Mutations in an antibody Fv against a DUF7660 protein

The target is a bacterial DUF7660 domain-containing protein: MNTKEINTRDDFIKFLENLSSNARNNRSEWESKDLPSYFESMASWVEDMDGYYLNQKLPVPENVNWTFIADILMAARVYE

The starting Fv, with heavy chain (HC) and light chain (LC) each numbered sequentially: VH: QVQLVQSGAEVKKPGSSVKVSCKASGGSFSISKYSWVRQAPGQGLEYLGEVAPFDDTINYNKKFKGRVTITADKSTSTAYMELSSLRSEDTAVYYCARTSFFGSKDGVGFEYWGQGTMVTVSS VL: DVVMTQSPLSLPVTLGQPASISCRSSQSLVASEGYIMLNWFQQRPGQSPRRLIYKASDRSSGVPDRFSGSGSGTDFTLKISRVEAEDVGVYYCMQDLARPDTFGQGTKLEIK

Predicted complex (target, then binder):
């Protein structure tokens, strides 16, 4: 799933539907095993997130937007 | 622990191609970025390009555009670099290096390096 | 491409003495958030490069505190407070602000 294409409310709705399906059908790809661990991963990634943007030579988000929220949700699946 | 193990040394003729592999272990392959850097004998370091397996993003140093192909295979946790139309000046040690794709507090720059692969181009 | 220029290119040092390596970039390495996208690597004889410093001044895990990085904008310095025998090797700066990533020429540190 490419979060760079998620720019509108409608893009984000479709993203969430796809993410729900991914969690159901590809659970082994998720390092986060339950909701508490998913939220812990989310918090940890948001603390460290600047590296993700810097490593792609992108500006670190200053404001919340649909792409940024999608980035958080995708990272929380696997971030330790 | 993160480990990058590269394929063995190669001797090639001018005009041929070489494909170097970089097998990753000790971390999630799909959430990292793999870069290729070379070093000619007695010379400095030169960046070739990179791949992010998570979203298949690829970037090349334009100096090598058209001659370098970088790929990744998630099923084997292996990144590849292929250099075509080899010349004697392509003789070098070729390194792979890893950076965190999703970031970490110290996951910028080339955090981990493979052992290097010597490629010798001679007639 | 961003040009990275190191000085000196050869640096003989007496054991226990300080060493200082300069790196200059052809453009500012400050990202929009104030991060300084400058890295230092050490390459011991016969070994792969090892990251010492990232973000101009942050030491990598396992790197002794006798190594320090400083600078901003276009001028950067790697310092070794007291050189040890194991510090012999070539030191490279690298910028990762602009594509492509580019390295300095290297500074060869030797014991007198």

None of these antibodies has been made or assayed; all structures and binding effects are predictions.

The first mutant, HC Ser100→Leu + LC Met37→Asp, is far inferior to the start by the score. Originally, the HC Ser100 backbone hydrogen-bonds to target Asn55, and LC Met37 rests against target Leu54. The mutant cannot be placed reliably, so its contacts are unknown, although a carboxylate beside a leucine is a plausible liability.

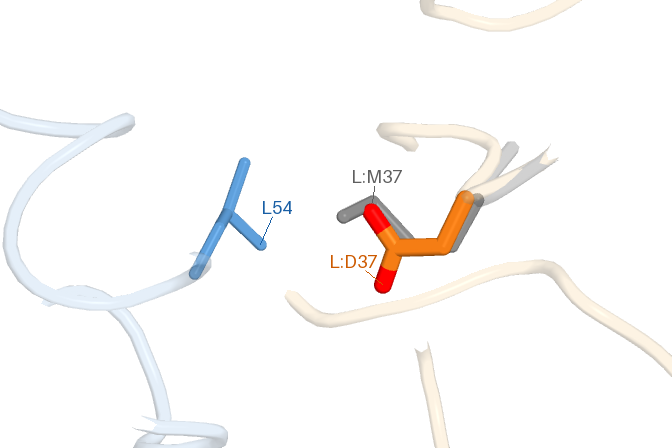
LC Met37→Asp laid onto the starting pose near target Leu54, with the old side chain gray, the new one orange and the target residue blue. The close-ups each come from a single predicted structure, whose polar contacts are dashed; only those that persist from model to model count as bonds in the text.

HC Phe101→Tyr + LC Asp101→Ala is predicted to be neutral. The tyrosine stays against target Tyr52 and Gln56, reaches Asn55 and adds backbone hydrogen bonds. The alanine gives up a salt bridge to target Lys57, but LC Asp96 forms one instead, which may cushion the loss.

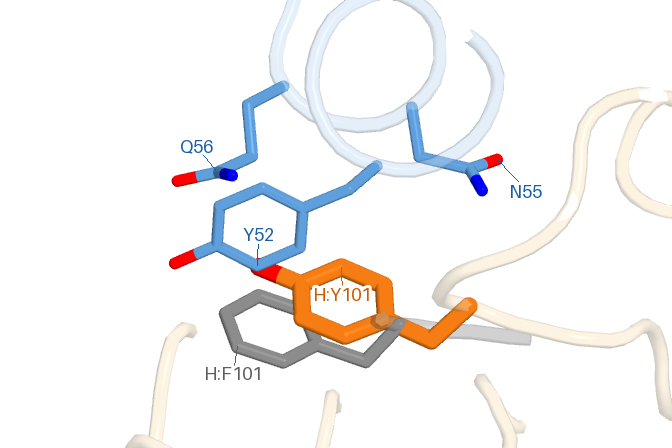
HC Phe101→Tyr with target Tyr52, Asn55 and Gln56.

With HC Gly107→Ala + LC Ser32→Thr, the score hardly moves, and the start remains the running best. HC Ala107 gains a backbone hydrogen bond to target Asn55, while LC position 32 loses only a glancing contact with target Pro59.

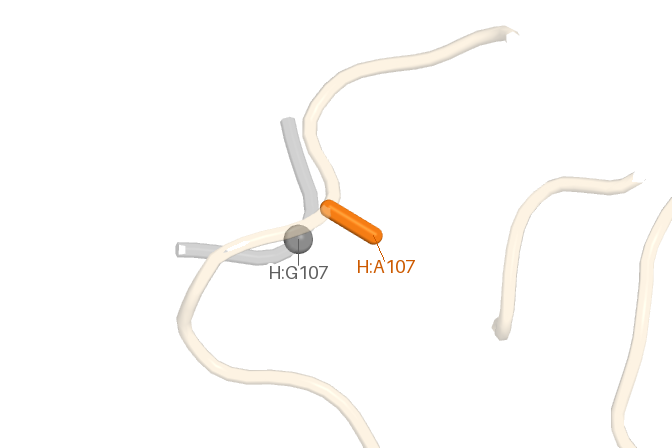
HC Gly107→Ala, with no target residue close enough to draw.

HC Ser28→Lys + HC Phe101→Tyr is superior by the score and becomes the running best. In CDR-H1, the serine has no stable partner, whereas the longer, positive lysine forms a salt bridge with target Glu31. In CDR-H3, the tyrosine preserves the ring's packing and hydrogen-bonds to target Gln56. Neither mutation is tried alone, so the credit belongs to the pair.

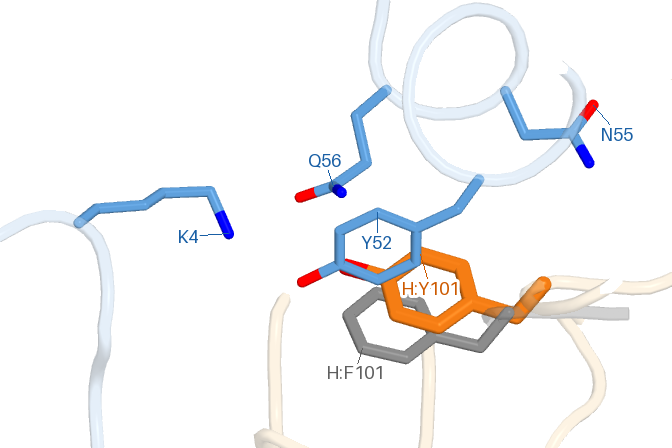
HC Phe101→Tyr with target Lys4, Tyr52, Asn55 and Gln56.

LC Tyr35→Arg, in CDR-L1, is predicted to be deleterious. Both side chains lie against target Asp50 and Leu54, and arginine turns the hydrogen bond to Asp50 into a salt bridge. Presumably that pairing does not repay the cost of desolvating and ordering a flexible, charged side chain in place of a rigid ring.

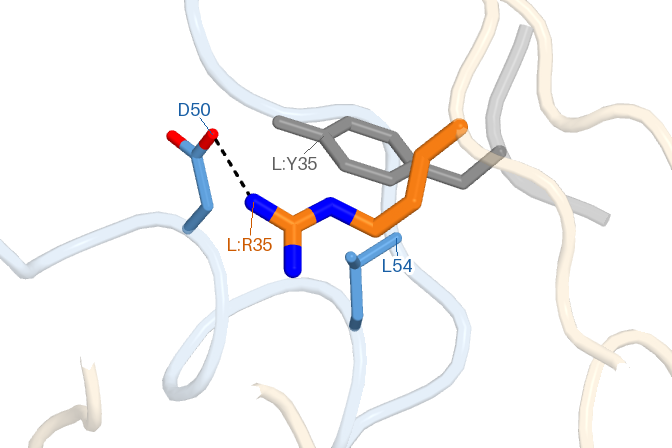
LC Tyr35→Arg beside target Asp50 and Leu54.

LC Glu33→Leu, in the same loop, is predicted to be beneficial and is carried forward. The glutamate touches target Pro59 and Val60 and hydrogen-bonds to the Val60 backbone, but sits near the equally negative target Glu62. Leucine packs against Val60 and Glu62, and neighboring LC Ser32 also gains contact with Val60. Relief of repulsion and better nonpolar packing probably outweigh the lost bond.

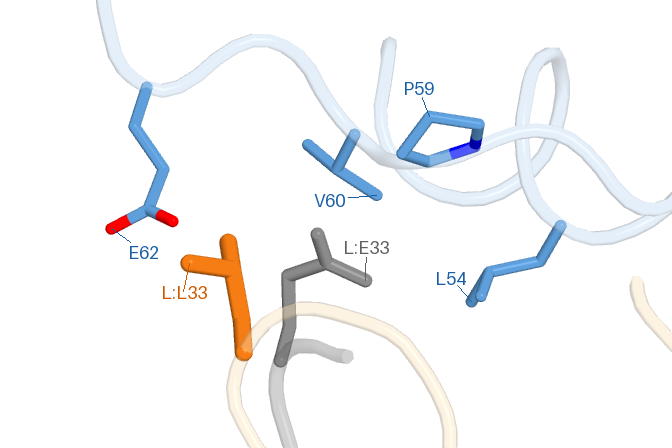
LC Glu33→Leu among target Leu54, Pro59, Val60 and Glu62.

LC Leu33→Thr is inferior to the new running best by the score. Threonine still touches target Val60 but no longer reaches Glu62. LC Ser32 also slips off target Pro59, and hydrogen bonds around target Asn55 rearrange. Since threonine is uncharged too, leucine's advantage seems to involve its larger hydrophobic surface.

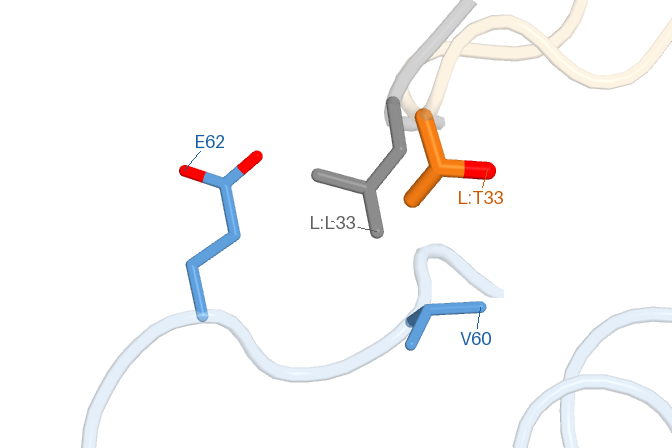
LC Leu33→Thr beside target Val60 and Glu62.

HC Tyr101→Thr + LC Ser32→Met is predicted to be strongly deleterious. The threonine keeps target Tyr52 but loses Gln56, and adjacent HC Phe102 loses its backbone hydrogen bond to target Trp45. The methionine contacts target Pro59 and Glu62 but lacks serine's bond to the Val60 backbone. Both chains give up interactions, so either mutation could be responsible.

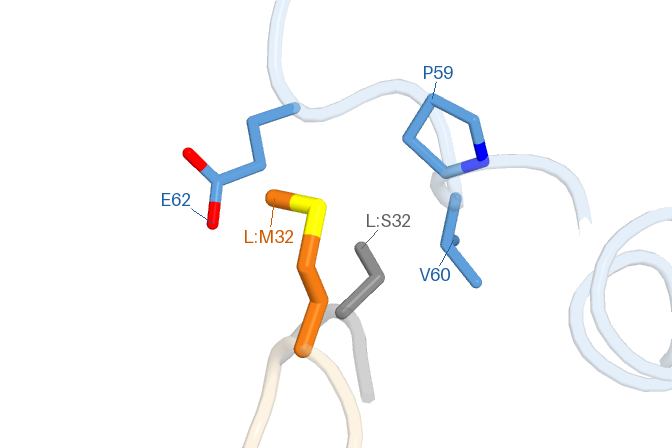
LC Ser32→Met with target Pro59, Val60 and Glu62.

For HC Ile31→Leu, the predicted effect is neutral. Either isomer leans on target Val78 from CDR-H1, suggesting that the branching matters little here.

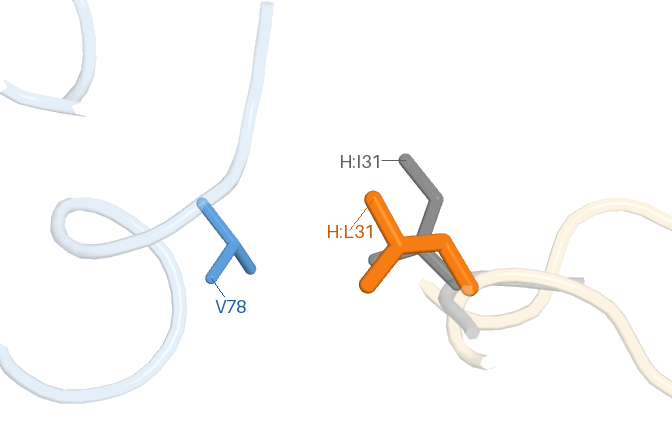
HC Ile31→Leu next to target Val78.

HC Phe102→Leu, in CDR-H3, is superior by the score and joins the running best. Leucine retains the backbone bond to target Trp45 and the packing with Trp45, Tyr52, Ala75 and Tyr79, though not Val78. Nearby, HC Phe54 gains target Tyr52 and Ala75, and HC Lys28 bonds to the target Val78 backbone, while HC Val108 loses target Asn55. The smaller hydrophobe may let the surrounding loops settle closer.

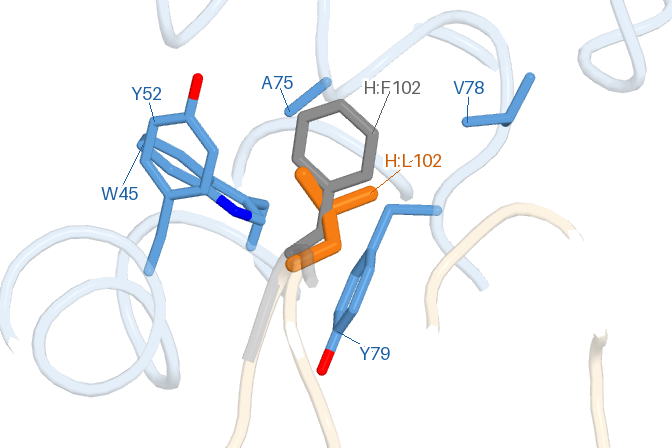
HC Phe102→Leu among target Trp45, Tyr52, Ala75, Val78 and Tyr79.

LC Arg99→Tyr, in CDR-L3, leaves the score about level and is not kept. Contact with target Lys57 survives, but the hydrogen bond to the target Gln56 backbone goes, as do HC backbone bonds to target Asn55 and Asp48. The contacts do not explain why this costs so little.

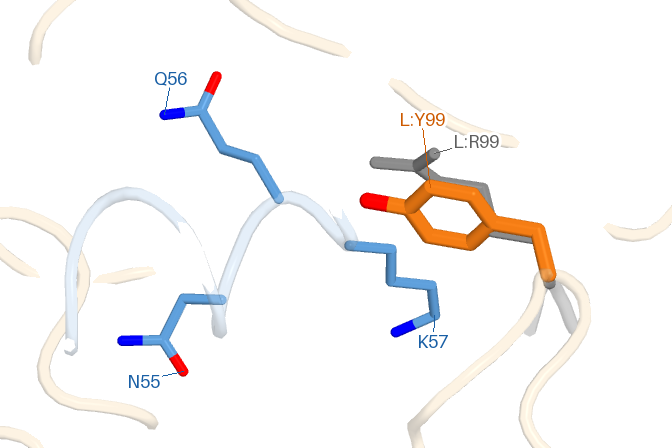
LC Arg99→Tyr with target Asn55, Gln56 and Lys57.

HC Ser100→Tyr + LC Asp96→Lys is predicted to be neutral, so the running best stands. Both positions keep their backbone hydrogen bonds. The tyrosine adds packing with target Tyr79, the lysine bonds to target Asn55, and HC Asp55 pairs with target Lys4. Extra contacts evidently do not guarantee a better prediction.

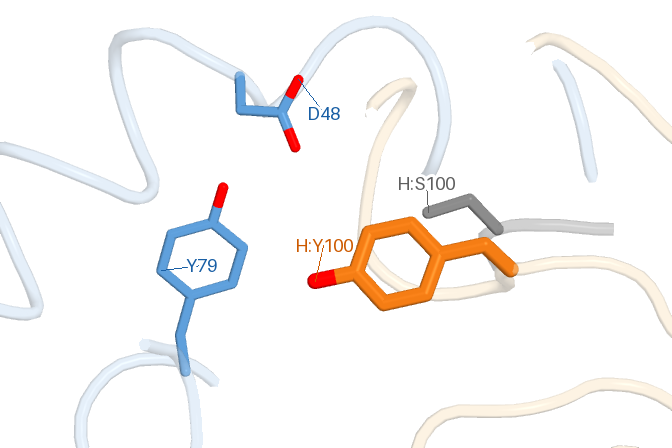
HC Ser100→Tyr with target Asp48 and Tyr79.

By the score, LC Tyr35→Arg + LC Leu97→Asp is inferior. Arginine again forms a salt bridge with target Asp50, while LC position 97 only grazes target Lys57 either way. The arginine is the likelier cause, given its earlier result alone.

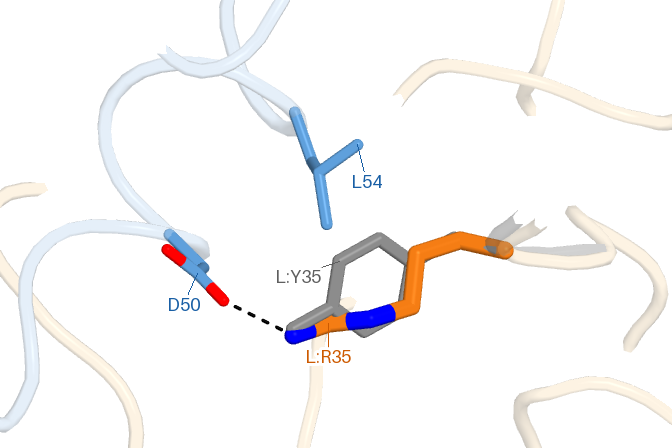
LC Tyr35→Arg in the double mutant, with target Asp50 and Leu54.

HC Ser30→Ile + HC Asp55→Glu is predicted to be beneficial, and both mutations are kept. The serine merely brushes target Glu31, whereas isoleucine finds a nonpolar partner in target Val78. In CDR-H2, glutamate's extra methylene appears to turn a marginal approach to target Tyr52 into packing and a hydrogen bond. HC Lys105 also gains a salt bridge to target Glu47. The two mutations' contributions cannot be separated.

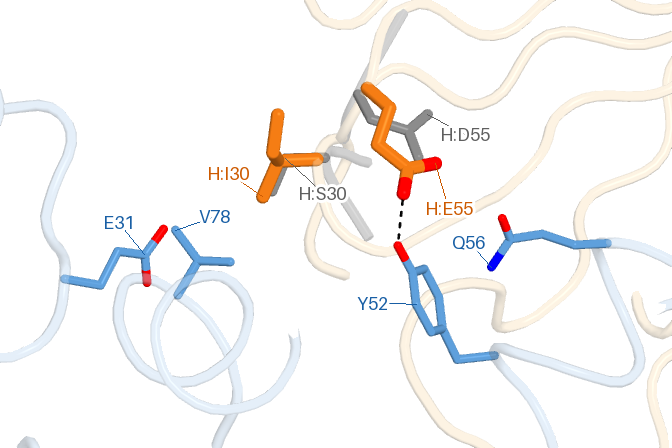
HC Asp55→Glu and HC Ser30→Ile with target Glu31, Tyr52, Gln56 and Val78.

HC Val108→Ala + LC Leu33→Asn is far inferior by the score. The valine covers target Gly51, Leu54 and Asn55, while alanine holds no lasting contact. The asparagine keeps target Val60 and bonds to Asp50 but leaves Glu62. HC Lys28, Ile30 and Phe54 lose packing too, so removing both hydrophobes may unsettle the wider interface.

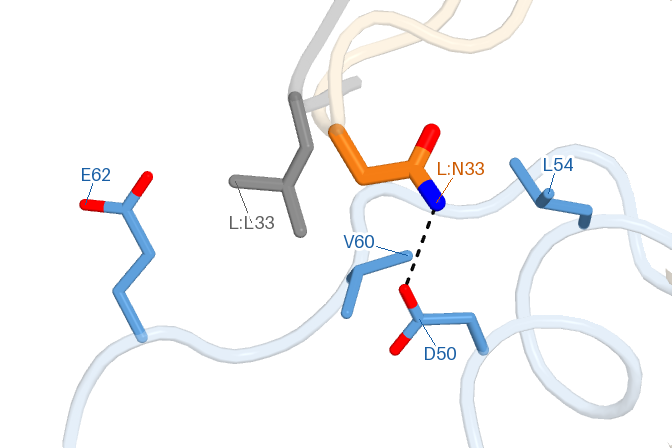
LC Leu33→Asn with target Asp50, Leu54, Val60 and Glu62.

LC Ser32→Gly + LC Tyr35→Leu is predicted to be deleterious. Glycine forfeits serine's packing with target Pro59 and Val60 and its bond to the Val60 backbone. Leucine still meets target Leu54 but loses Asp50 entirely. The missing hydroxyl groups are a reasonable explanation, though neither mutation is isolated.

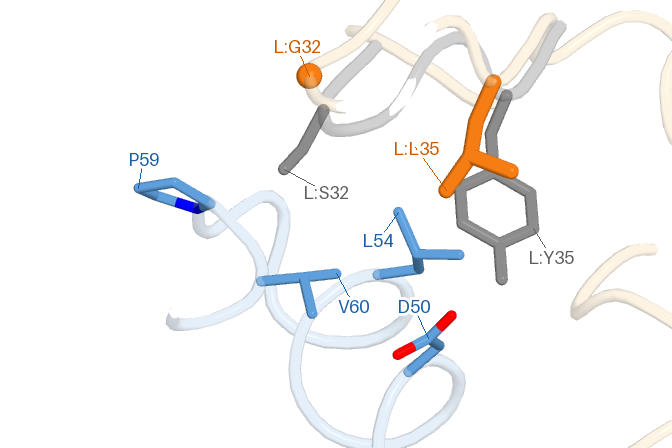
LC Tyr35→Leu and LC Ser32→Gly with target Asp50, Leu54, Pro59 and Val60.

The overall best carries HC Ser28→Lys + HC Ser30→Ile + HC Asp55→Glu + HC Phe101→Tyr + HC Phe102→Leu + LC Glu33→Leu. It is far superior to the start by the score, and its interface is modelled with confidence.

Its sequence is: VH: QVQLVQSGAEVKKPGSSVKVSCKASGGKFIISKYSWVRQAPGQGLEYLGEVAPFEDTINYNKKFKGRVTITADKSTSTAYMELSSLRSEDTAVYYCARTSYLGSKDGVGFEYWGQGTMVTVSS VL: DVVMTQSPLSLPVTLGQPASISCRSSQSLVASLGYIMLNWFQQRPGQSPRRLIYKASDRSSGVPDRFSGSGSGTDFTLKISRVEAEDVGVYYCMQDLARPDTFGQGTKLEIK

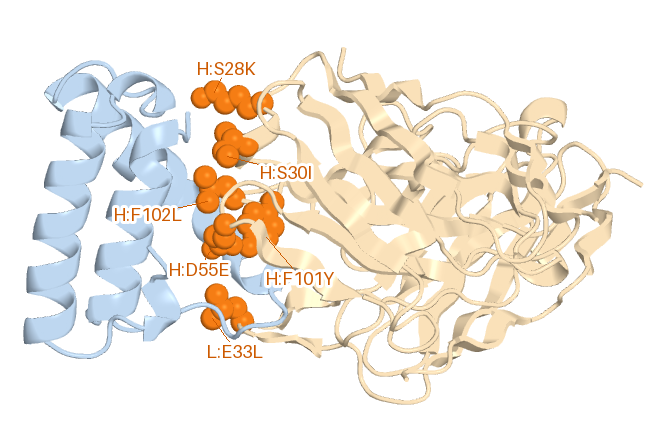
The whole complex, with the target pale blue, the Fv pale orange and side chains that differ from the start as orange spheres.

Against this target, the predictions favor well-fitted nonpolar side chains on the helices. Leucine is preferred to phenylalanine at HC 102, among target Trp45, Tyr52, Ala75 and Tyr79. The favored designs also keep aromatics at HC 54 and 101, with HC Val108 and LC Met37 covering target Leu54. Around this core, they pair HC Lys28 with target Glu31 and Glu80, HC Ile30 with target Val78, and HC Glu55 with target Tyr52, although each is supported only as part of a double mutant.

In CDR-L1, the predictions favor leucine at LC 33 against target Val60 and Glu62, and tyrosine at LC 35 spanning target Asp50 and Leu54, with serine retained at LC 32 to bond to the target backbone. They argue against an acidic or small polar residue at LC 33, and against arginine at LC 35 despite its salt bridge. Less directly, the double mutants warn against shrinking HC 101 or 108, or putting an acid at LC 37.